Antibody Fv designs against a Bacteroidota host attachment protein

The binder covers a surface formed by the target's last helix, the C-terminal tail that follows it, the N-terminus and two nearby loops. The target is a host attachment protein from Bacteroidota, possibly a single domain of it, and the binder is an antibody Fv. All structures and binding outcomes described here are computed, not measured.

Target sequence: MRKRVGIWLDFNEANIIELGAGGKKDVKITTVPSGIEHYHPKGGARSKTPYGPMDQMSEKTYLERRKAQEKAYFKKLMEAVKDADDLFIFGPAEAREGLEKAIRANNNFRPRLWGSERVDYITQNQKVAKVRDFFSERNIF

Starting design: VH: QVQLVQSGAEVKKPGASVKVSCKASGYTDFIESINWVRQAPGQGLEWIGWINVDTGKTKYNEKFKGRVTMTRDTSISTAYMELSRLRSDDTAVYYCATIPFTDDDDGSYWGQGTLVTVSS VL: DIQMTQSPSSLSASVGDRVTITCKASQNVSYIFAWFQQKPGKAPKALIYSIDYLASGVPSRFSGSGSGTDFTLTISSLQPEDFATYYCQQAQNFPKTFGQGTKLEIK

In silico complex, binder last:
């Protein structure tokens, strides 16, 4: 039996929705926080690091840190679903496209990406329904 | 085990409608959706549409635009496919099919087929 | 619509032969591709889905391969019960579409 997983994500968190092999209620949901800092103008840290560009973070330094955090987030998600067989990802365009790109760049990523779909903010129940419908509509019978 | 049992063969005149039933038994809690497929005599397979048995959501092959309606009655675990304004080239065996996807069973289950003959 | 073209349309083979059947999609169908077997007077039966995953109860002599637009069904050692018509299917795009079929006959 193939393990079917959907991921809804934005840059704040992801919901990993695993469809079980038992009845229509058999679903497992895991929330993974992104760990991404939102823009913090100067003075955000109170540490006594007297030499850090952190105390005087430029826009360029912030953007470099943000890219590293996004990569770490996508790597964490790919590790969390590494045992899935079939994968569907959905959510707002930027986060979803970033994860899709990270998946395509990793030749050792085992799960098969069946689809990627832009979906804005929806309820948890709607996310579960979206994952079920995506795989059910595409069931090979 | 899942079993799909369809209604019996039908003979119709052009312009009529036909409604084929598909009753599910066994592990029906594992059935999320039903596909309908047809096969004209001596021909290949043609997908008609899909219905979510919980919500009633449907997707139809555009070839049958405006002529097909799929419904279900959850109280008797039965799905239905109705095809209207029948033509002679609608003569076919009509199948319902599903995959229940349990830990021990991810094989496909098909009804026995319903022959619909459209002749004047 | 995605057209699925099978080759050959018919094939004669002997018990014990290795048999290959091909299917070409008119567009990329990703992993959402399957093979079906149908015997005369019977409903079709799924053999392989997701390109290479054997459905429950399917003998290991059946295997699938391919990617994108080009797919192959292989029967490594043909058995008497394998004489049937075989269909490929895609469900990447709606409508779902099947190949025209390959009839496998005993030589």
């Amino acid at each position: 039996m193939r393990k079917r997983v959907g991921i809804w994500l934005d840059f704040n968190e992801a919901n990993i929705i695993e469809l079980g092999a038992g009845g229509k209620k058999d679903v497992k949901i895991t929330t993974v926080p992104s760990g991404i800092e939102h823009y913090h103008p100067k003075g955000g840290a109170r540490s006594k690091t007297p030499y850090g560009p952190m105390d005087q973070m430029s826009e360029k330094t912030y953007l470099e840190r943000r890219k590293a955090q996004e990569k770490a987030y996508f790597k964490k998600l790919m590790e969390a679903v590494k045992d899935a067989d079939d994968l569907f990802i959905f959510g707002p365009a930027e986060a979803r496209e970033g994860l899709e790109k990270a998946i395509r760049a990793n030749n050792n990523f085992r799960p098969r990406l069946w689809g990627s779909e832009r979906v804005d903010y929806i309820t948890q129940n709607q996310k579960v329904a979206k994952v079920r419908d995506f795989f059910s509509e595409r069931n090979i019978f | 085990q899942v079993q799909l049992v369809q209604s019996g063969a039908e003979v119709k005149k052009p312009g009529a409608s036909v409604k084929v039933s598909c009753k599910a038994s066994g592990y029906t809690d594992f059935i999320e959706s039903i596909n309908w497929v047809r096969q004209a005599p001596g021909q290949g397979l043609e997908w008609i549409g899909w219905i979510n048995v919980d919500t009633g959501k449907t997707k139809y092959n555009e070839k049958f635009k405006g002529r097909v309606t799929m419904t279900r009655d959850t109280s008797i675990s039965t799905a239905y496919m109705e095809l209207s304004r029948l033509r002679s080239d609608d003569t076919a065996v009509y199948y319902c099919a599903t995959i229940p996807f349990t830990d021990d069973d991810d094989g496909s289950y098909w009804g026995q087929g319903t022959l619909v003959t459209v002749s004047s | 619509d995605i057209q699925m073209t099978q080759s050959p349309s018919s094939l004669s083979a002997s018990v014990g032969d290795r048999v290959t059947i091909t299917c070409k999609a008119s567009q990329n169908v990703s992993y959402i591709f399957a093979w079906f077997q149908q015997k005369p007077g019977k409903a079709p039966k799924a053999l392989i889905y997701s390109i290479d995953y054997l459905a429950s109860g399917v003998p290991s002599r059946f295997s699938g391969s391919g990617s994108g637009t080009d797919f192959t069904l292989t029967i490594s050692s043909l058995q008497p019960e394998d004489f049937a018509t075989y269909y490929c299917q895609q469900a990447q795009n709606f409508p779902k579409t099947f190949g025209q079929g390959t009839k496998l006959e005993i030589k």

Binder residues carry the prefix H: or L: for the heavy or light chain, and target residues carry none. Numbering is sequential along each chain. Each candidate is made from, and compared with, the incumbent, the best design up to that point.

Candidate 1. It would seem that changing H:phenylalanine 30 to alanine leaves predicted affinity where it was. In CDR-H1, the ring lies against Gly22 and Gly23 of a target loop, whereas alanine only grazes Lys24. With a few other contacts coming and going, the ring appears dispensable. The incumbent stays.

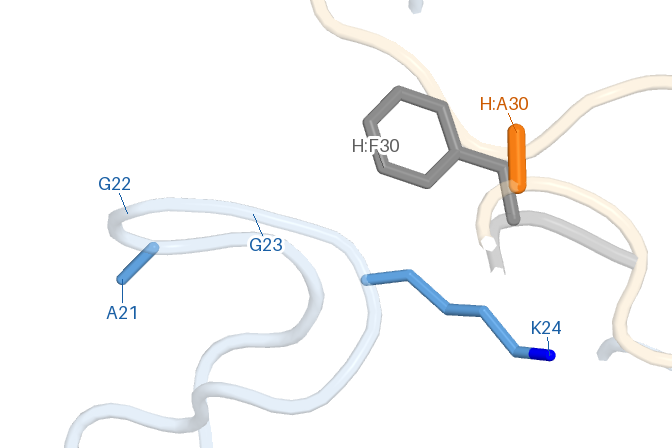
H:Phenylalanine 30 to alanine beside Ala21 to Lys24, with the old side chain gray, the new one orange and target residues blue. Only one of the repeated predictions is pictured each time, with dashes for its possible hydrogen bonds; the text counts only contacts that most of the models share.

Candidate 2. In terms of modelled binding, changing L:tyrosine 31 to glutamate puts the binder on par with the incumbent. Both side chains rest against Arg112 and Trp114 from CDR-L1, and glutamate adds a salt bridge to Arg112. The charge pair may make up for the lost aromatic surface. The edit is not kept.

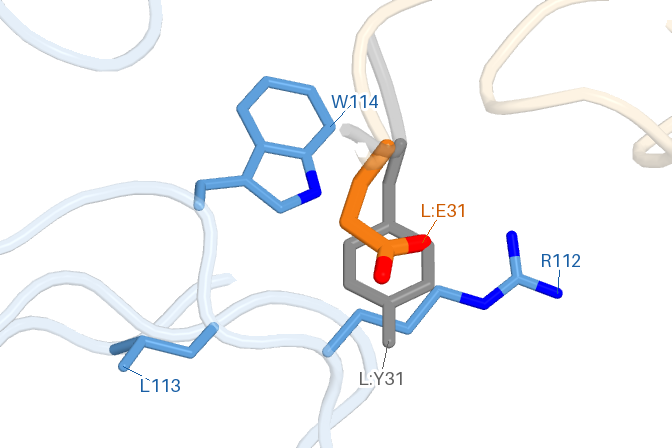
L:Tyrosine 31 to glutamate, with Arg112, Leu113 and Trp114.

Candidate 3. What changing H:phenylalanine 101 to tyrosine and L:alanine 91 to glutamate does, basically, is reduce predicted binding. In CDR-H3, tyrosine keeps the contacts with Met1 and Asn139 and adds Arg4. In CDR-L3, alanine touches Arg138, but glutamate meets Ile140 instead, plausibly a poor neighbour for a charge. Hydrogen bonds to Lys24 and Ser136 also disappear. Neither edit can be blamed alone, and both are dropped.

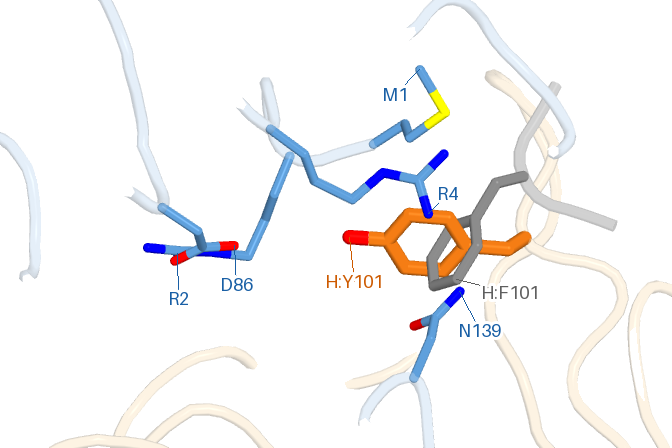
H:Phenylalanine 101 to tyrosine, with Met1, Arg2, Arg4, Asp86 and Asn139.

Candidate 4. Computed binding deteriorates after H:phenylalanine 30 is changed to proline. Contact shifts from Gly22 and Gly23 to Lys25, and hydrogen bonds are lost from H:Ile31 to Lys24, H:Trp50 to Ser136 and H:Asn52 to Asp133. Since alanine is tolerated here, the likely cause is proline's constraint on the backbone rather than the missing ring. Phenylalanine stays.

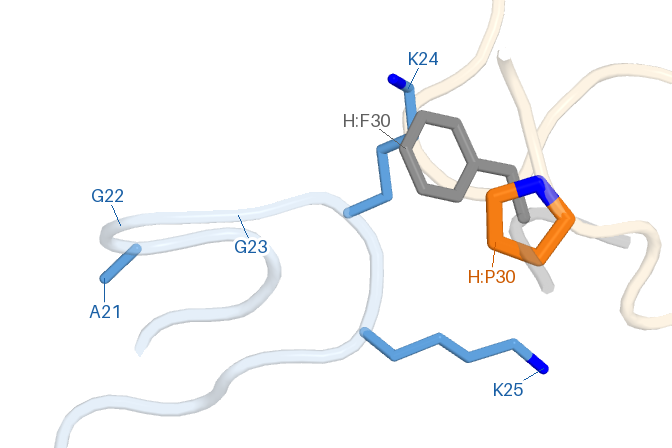
H:Phenylalanine 30 to proline, with the target loop from Ala21 to Lys25.

Candidate 5. It would seem that changing H:asparagine 35 to glycine leaves predicted affinity higher. This CDR-H1 asparagine presses against Phe141, the target's last residue, which sits between the two variable domains. Glycine hardly reaches it. L:Phe98 also loses touch with Phe141, while L:Ser50 gains a hydrogen bond to Arg112. Removing a polar side chain from a largely hydrophobic pocket may let the terminal ring settle more comfortably. This candidate becomes the incumbent.

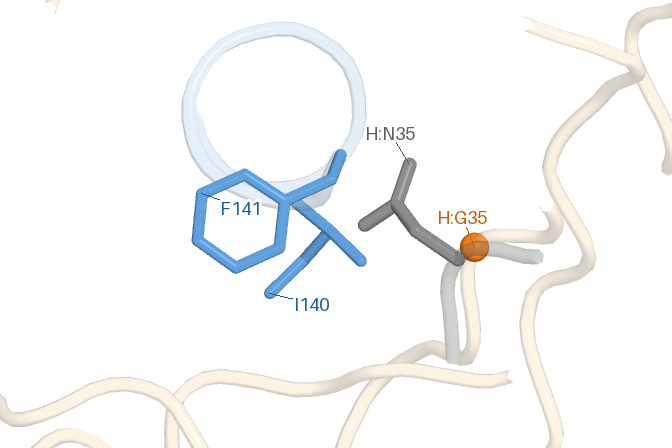
H:Asparagine 35 to glycine, with Ile140 and Phe141.

Candidate 6. Changing H:serine 33 to lysine and H:isoleucine 99 to leucine presumably makes the binder far inferior to the incumbent in modelled binding. Serine hydrogen-bonds to Ser136, while lysine reaches the backbone of both Ser136 and Phe141. Leucine, in CDR-H3, keeps isoleucine's contacts with Asn139, Ile140 and Phe141. Nearby, H:Glu32 trades its salt bridge with Arg132 for a hydrogen bond to Ser136, H:Trp50 loses its packing against Ser136, and H:Asn52 lets go of Asp133. The long lysine may crowd the helix end, but the edits are not tested separately. Both are dropped.

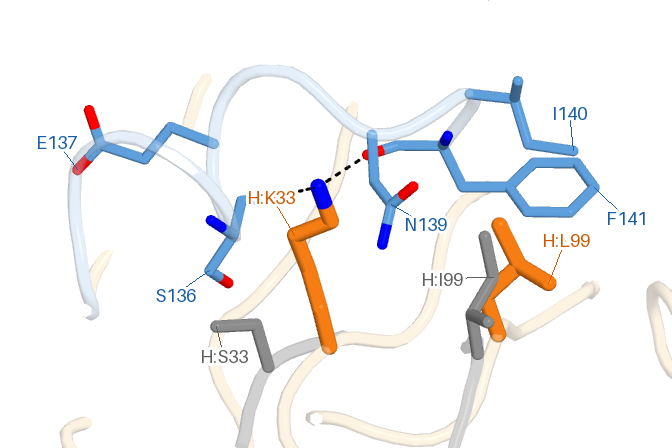
H:Serine 33 to lysine and H:isoleucine 99 to leucine, with Ser136, Glu137 and Asn139 to Phe141.

Candidate 7. What changing H:isoleucine 99 to arginine and H:aspartate 103 to glutamate does is boost predicted binding. Arginine preserves the packing along Asn139, Ile140 and Phe141 and adds a backbone hydrogen bond with Asn139. Its long aliphatic stem can plausibly stand in for isoleucine. Aspartate lies against Ala21, whereas glutamate only brushes Ala21 and Met1. H:Glu32 gains a salt bridge with Arg4, although links to Asp133 and Ser136 are lost. The credit belongs to the pair, and both edits carry forward.

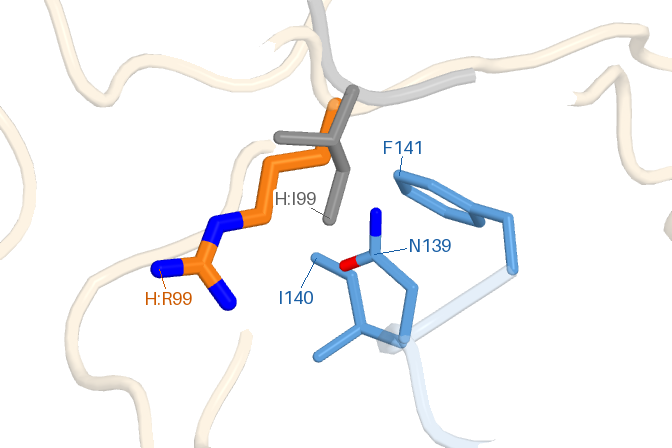
H:Isoleucine 99 to arginine, with Asn139, Ile140 and Phe141.

Candidate 8. Computed binding improves after L:serine 30 is changed to asparagine. This CDR-L1 serine scarcely reaches Leu113 and Trp114, but asparagine hydrogen-bonds to the backbone of both. The longer amide seems to span the gap to the target's main chain, outweighing a lost contact between L:Ser50 and Arg2. The edit joins the incumbent.

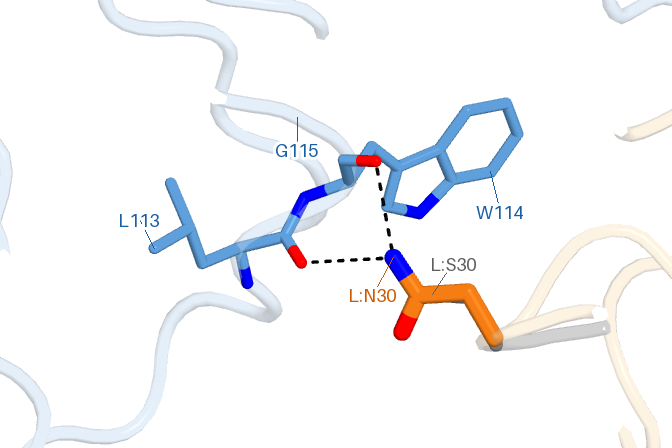
L:Serine 30 to asparagine, with Leu113, Trp114 and Gly115.

Candidate 9. It would seem that changing H:threonine 102 to tyrosine leaves predicted affinity unchanged. Both residues only skim Met1 and Ala21 from CDR-H3, so the larger ring apparently finds nothing to grip. Threonine stays.

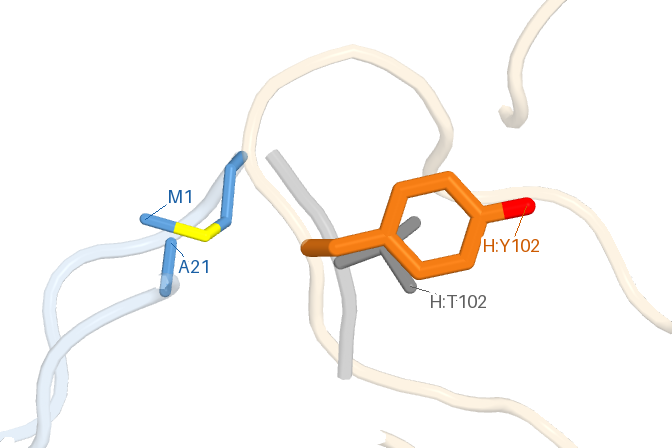
H:Threonine 102 to tyrosine, with Met1 and Ala21.

Candidate 10. In terms of modelled binding, changing H:threonine 98 to isoleucine leaves the binder level with the incumbent. Neither side chain has more than marginal contact with Phe141, so the added hydrophobicity probably goes unused. The light chain gains contacts with Met1 and Arg2, while H:Trp47 loses its packing against Phe141. The edit is set aside.

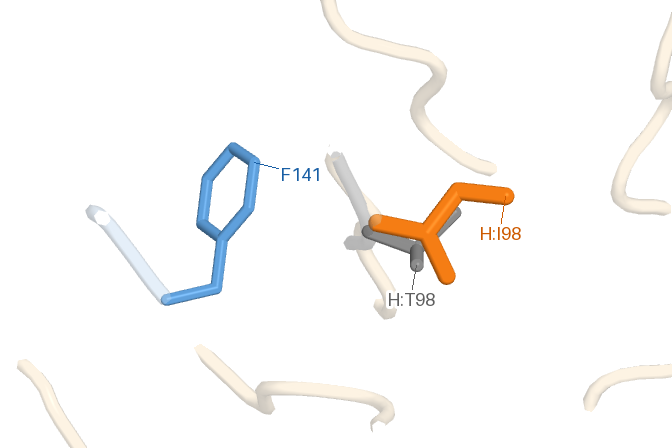
H:Threonine 98 to isoleucine, with Phe141.

Candidate 11. What changing L:tyrosine 31 to glutamine does, basically, is weaken predicted binding. In the present incumbent, tyrosine covers Arg112, Leu113 and Trp114, and glutamine gives up Leu113. It also lacks the charge that may have compensated in the glutamate variant, though that variant was made from an earlier incumbent. Tyrosine stays.

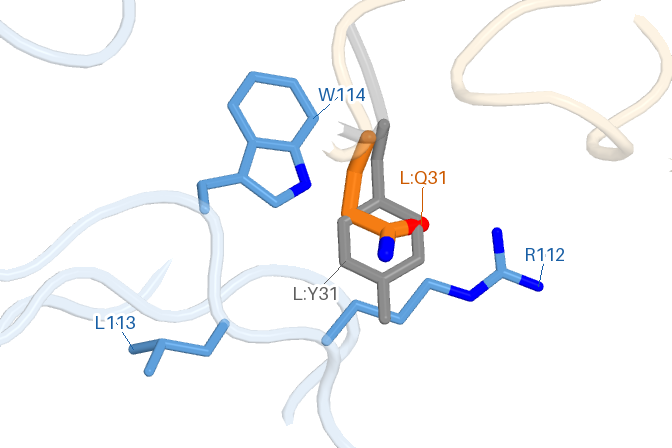
L:Tyrosine 31 to glutamine, with Arg112, Leu113 and Trp114.

Candidate 12. Computed binding remains comparable after H:aspartate 54 is changed to phenylalanine and L:tyrosine 49 to histidine. In CDR-H2, a salt bridge with Lys24 gives way to ring contact with Gly23. In the light framework, tyrosine touches Ile140, whereas histidine touches Arg2. L:Tyr53 loses its hydrogen bond to the Met1 backbone, and H:Glu103 gains contact with Met1. The edits may each be neutral or may cancel out, and neither is kept.

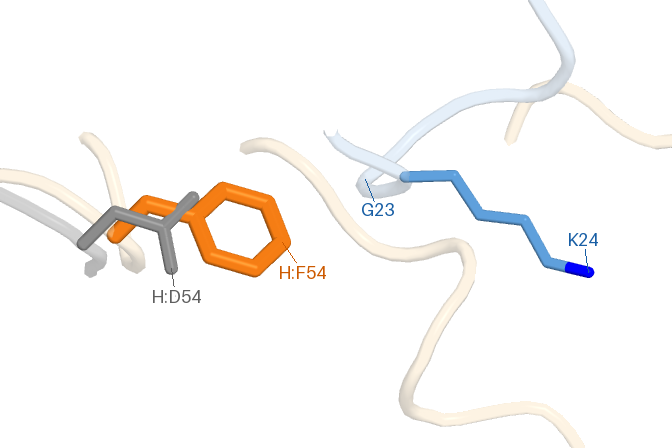
H:Aspartate 54 to phenylalanine, with Gly23 and Lys24.

Candidate 13. It would seem that changing L:tyrosine 31 to leucine leaves predicted affinity lower. Like glutamine, leucine retains Arg112 and Trp114 but misses Leu113, and the bond from L:Tyr53 to Met1 also goes. Hydrophobicity alone does not appear to replace the broad, flat ring. The incumbent stands.

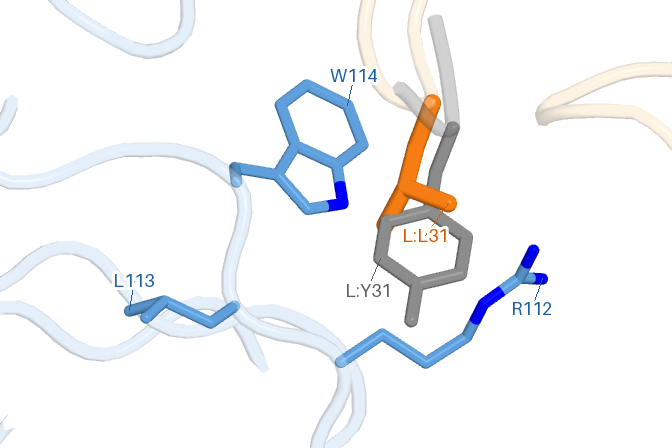
L:Tyrosine 31 to leucine, with Arg112, Leu113 and Trp114.

Candidate 14. Changing L:tyrosine 31 to histidine and L:serine 50 to threonine presumably makes the binder inferior to the incumbent in modelled binding. The smaller ring holds only Arg112, losing Leu113 and Trp114. In CDR-L2, threonine keeps serine's backbone hydrogen bond with Arg112 and adds contact with Trp114. L:Tyr53 again loses its bond to Met1. Reduced coverage at L:31 fits the glutamine and leucine results, though threonine may also contribute. Both edits are dropped.

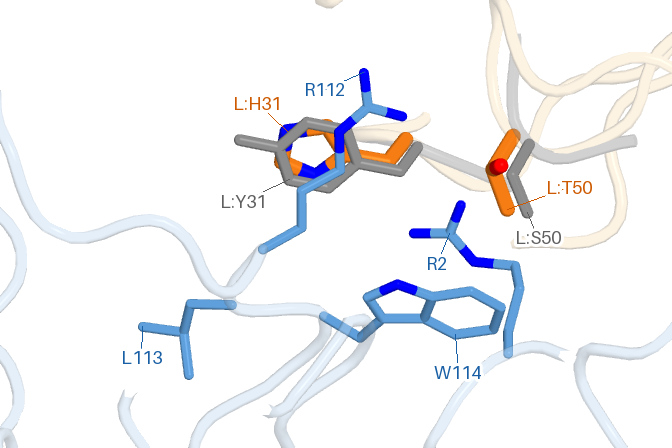
L:Tyrosine 31 to histidine and L:serine 50 to threonine, with Arg2 and Arg112 to Trp114.

Candidate 15. What changing H:isoleucine 31 to tyrosine and L:lysine 96 to asparagine does is reduce predicted binding. Neither residue at H:31 holds a stable contact with the target. The CDR-L3 lysine hydrogen-bonds to the backbone of Glu137, Asn139 and Phe141 and lies against Phe141, whereas the shorter asparagine just grazes Glu137 and Asn139. H:Arg99 also ends up near the like-charged Arg4. Losing the lysine's network is the likelier cause, although that edit is not isolated. Neither is kept.

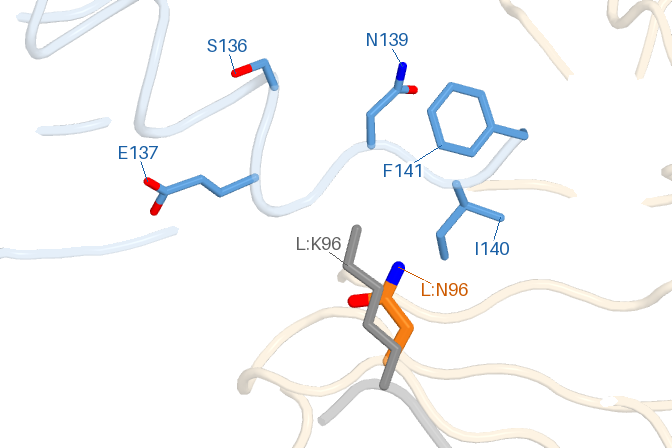
L:Lysine 96 to asparagine, with Ser136, Glu137 and Asn139 to Phe141.

The best design overall is candidate 8, which carries H:asparagine 35 to glycine, H:isoleucine 99 to arginine, H:aspartate 103 to glutamate and L:serine 30 to asparagine. It is predicted to bind far better than the starting design, and its interface is modelled with confidence.

Final design: VH: QVQLVQSGAEVKKPGASVKVSCKASGYTDFIESIGWVRQAPGQGLEWIGWINVDTGKTKYNEKFKGRVTMTRDTSISTAYMELSRLRSDDTAVYYCATRPFTEDDDGSYWGQGTLVTVSS VL: DIQMTQSPSSLSASVGDRVTITCKASQNVNYIFAWFQQKPGKAPKALIYSIDYLASGVPSRFSGSGSGTDFTLTISSLQPEDFATYYCQQAQNFPKTFGQGTKLEIK

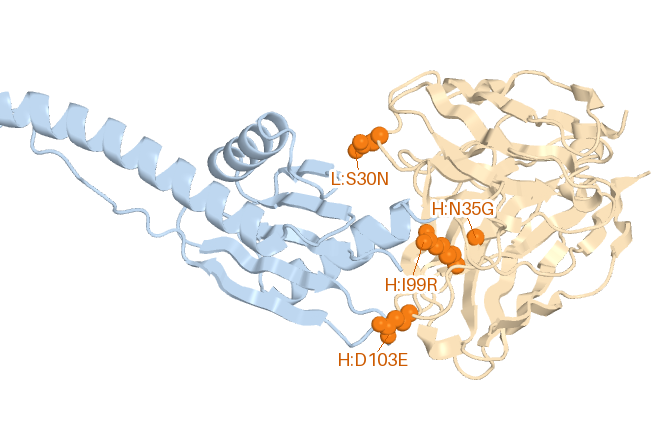
The whole final complex, with the target pale blue, the binder pale orange and the side chains that differ from the start as orange spheres.

The predictions favor a roomy, hydrophobic pocket for Ile140 and Phe141, lined by H:Trp47, H:Trp110, L:Phe36 and L:Tyr49, with glycine rather than asparagine at H:35. They also favor long, basic side chains that hydrogen-bond along the target's tail: L:Lys96 and H:Arg99, although both are judged only from paired edits.

At the loop from Arg112 to Trp114, they favor an amide at L:30 to bond with the backbone and a broad aromatic ring at L:31, with glutamate a possible alternative. Salt bridges from L:Asp52 to Arg112, H:Glu32 to Arg132 and H:Lys57 to Glu137 complete the modelled interface, though no edit tests them directly. Larger side chains at H:98 and H:102 bring no predicted gain.

The predictions argue against proline at H:30 and smaller uncharged residues at L:31. Less certainly, since each comes with a second edit, they argue against lysine at H:33, glutamate at L:91 and a shortened side chain at L:96.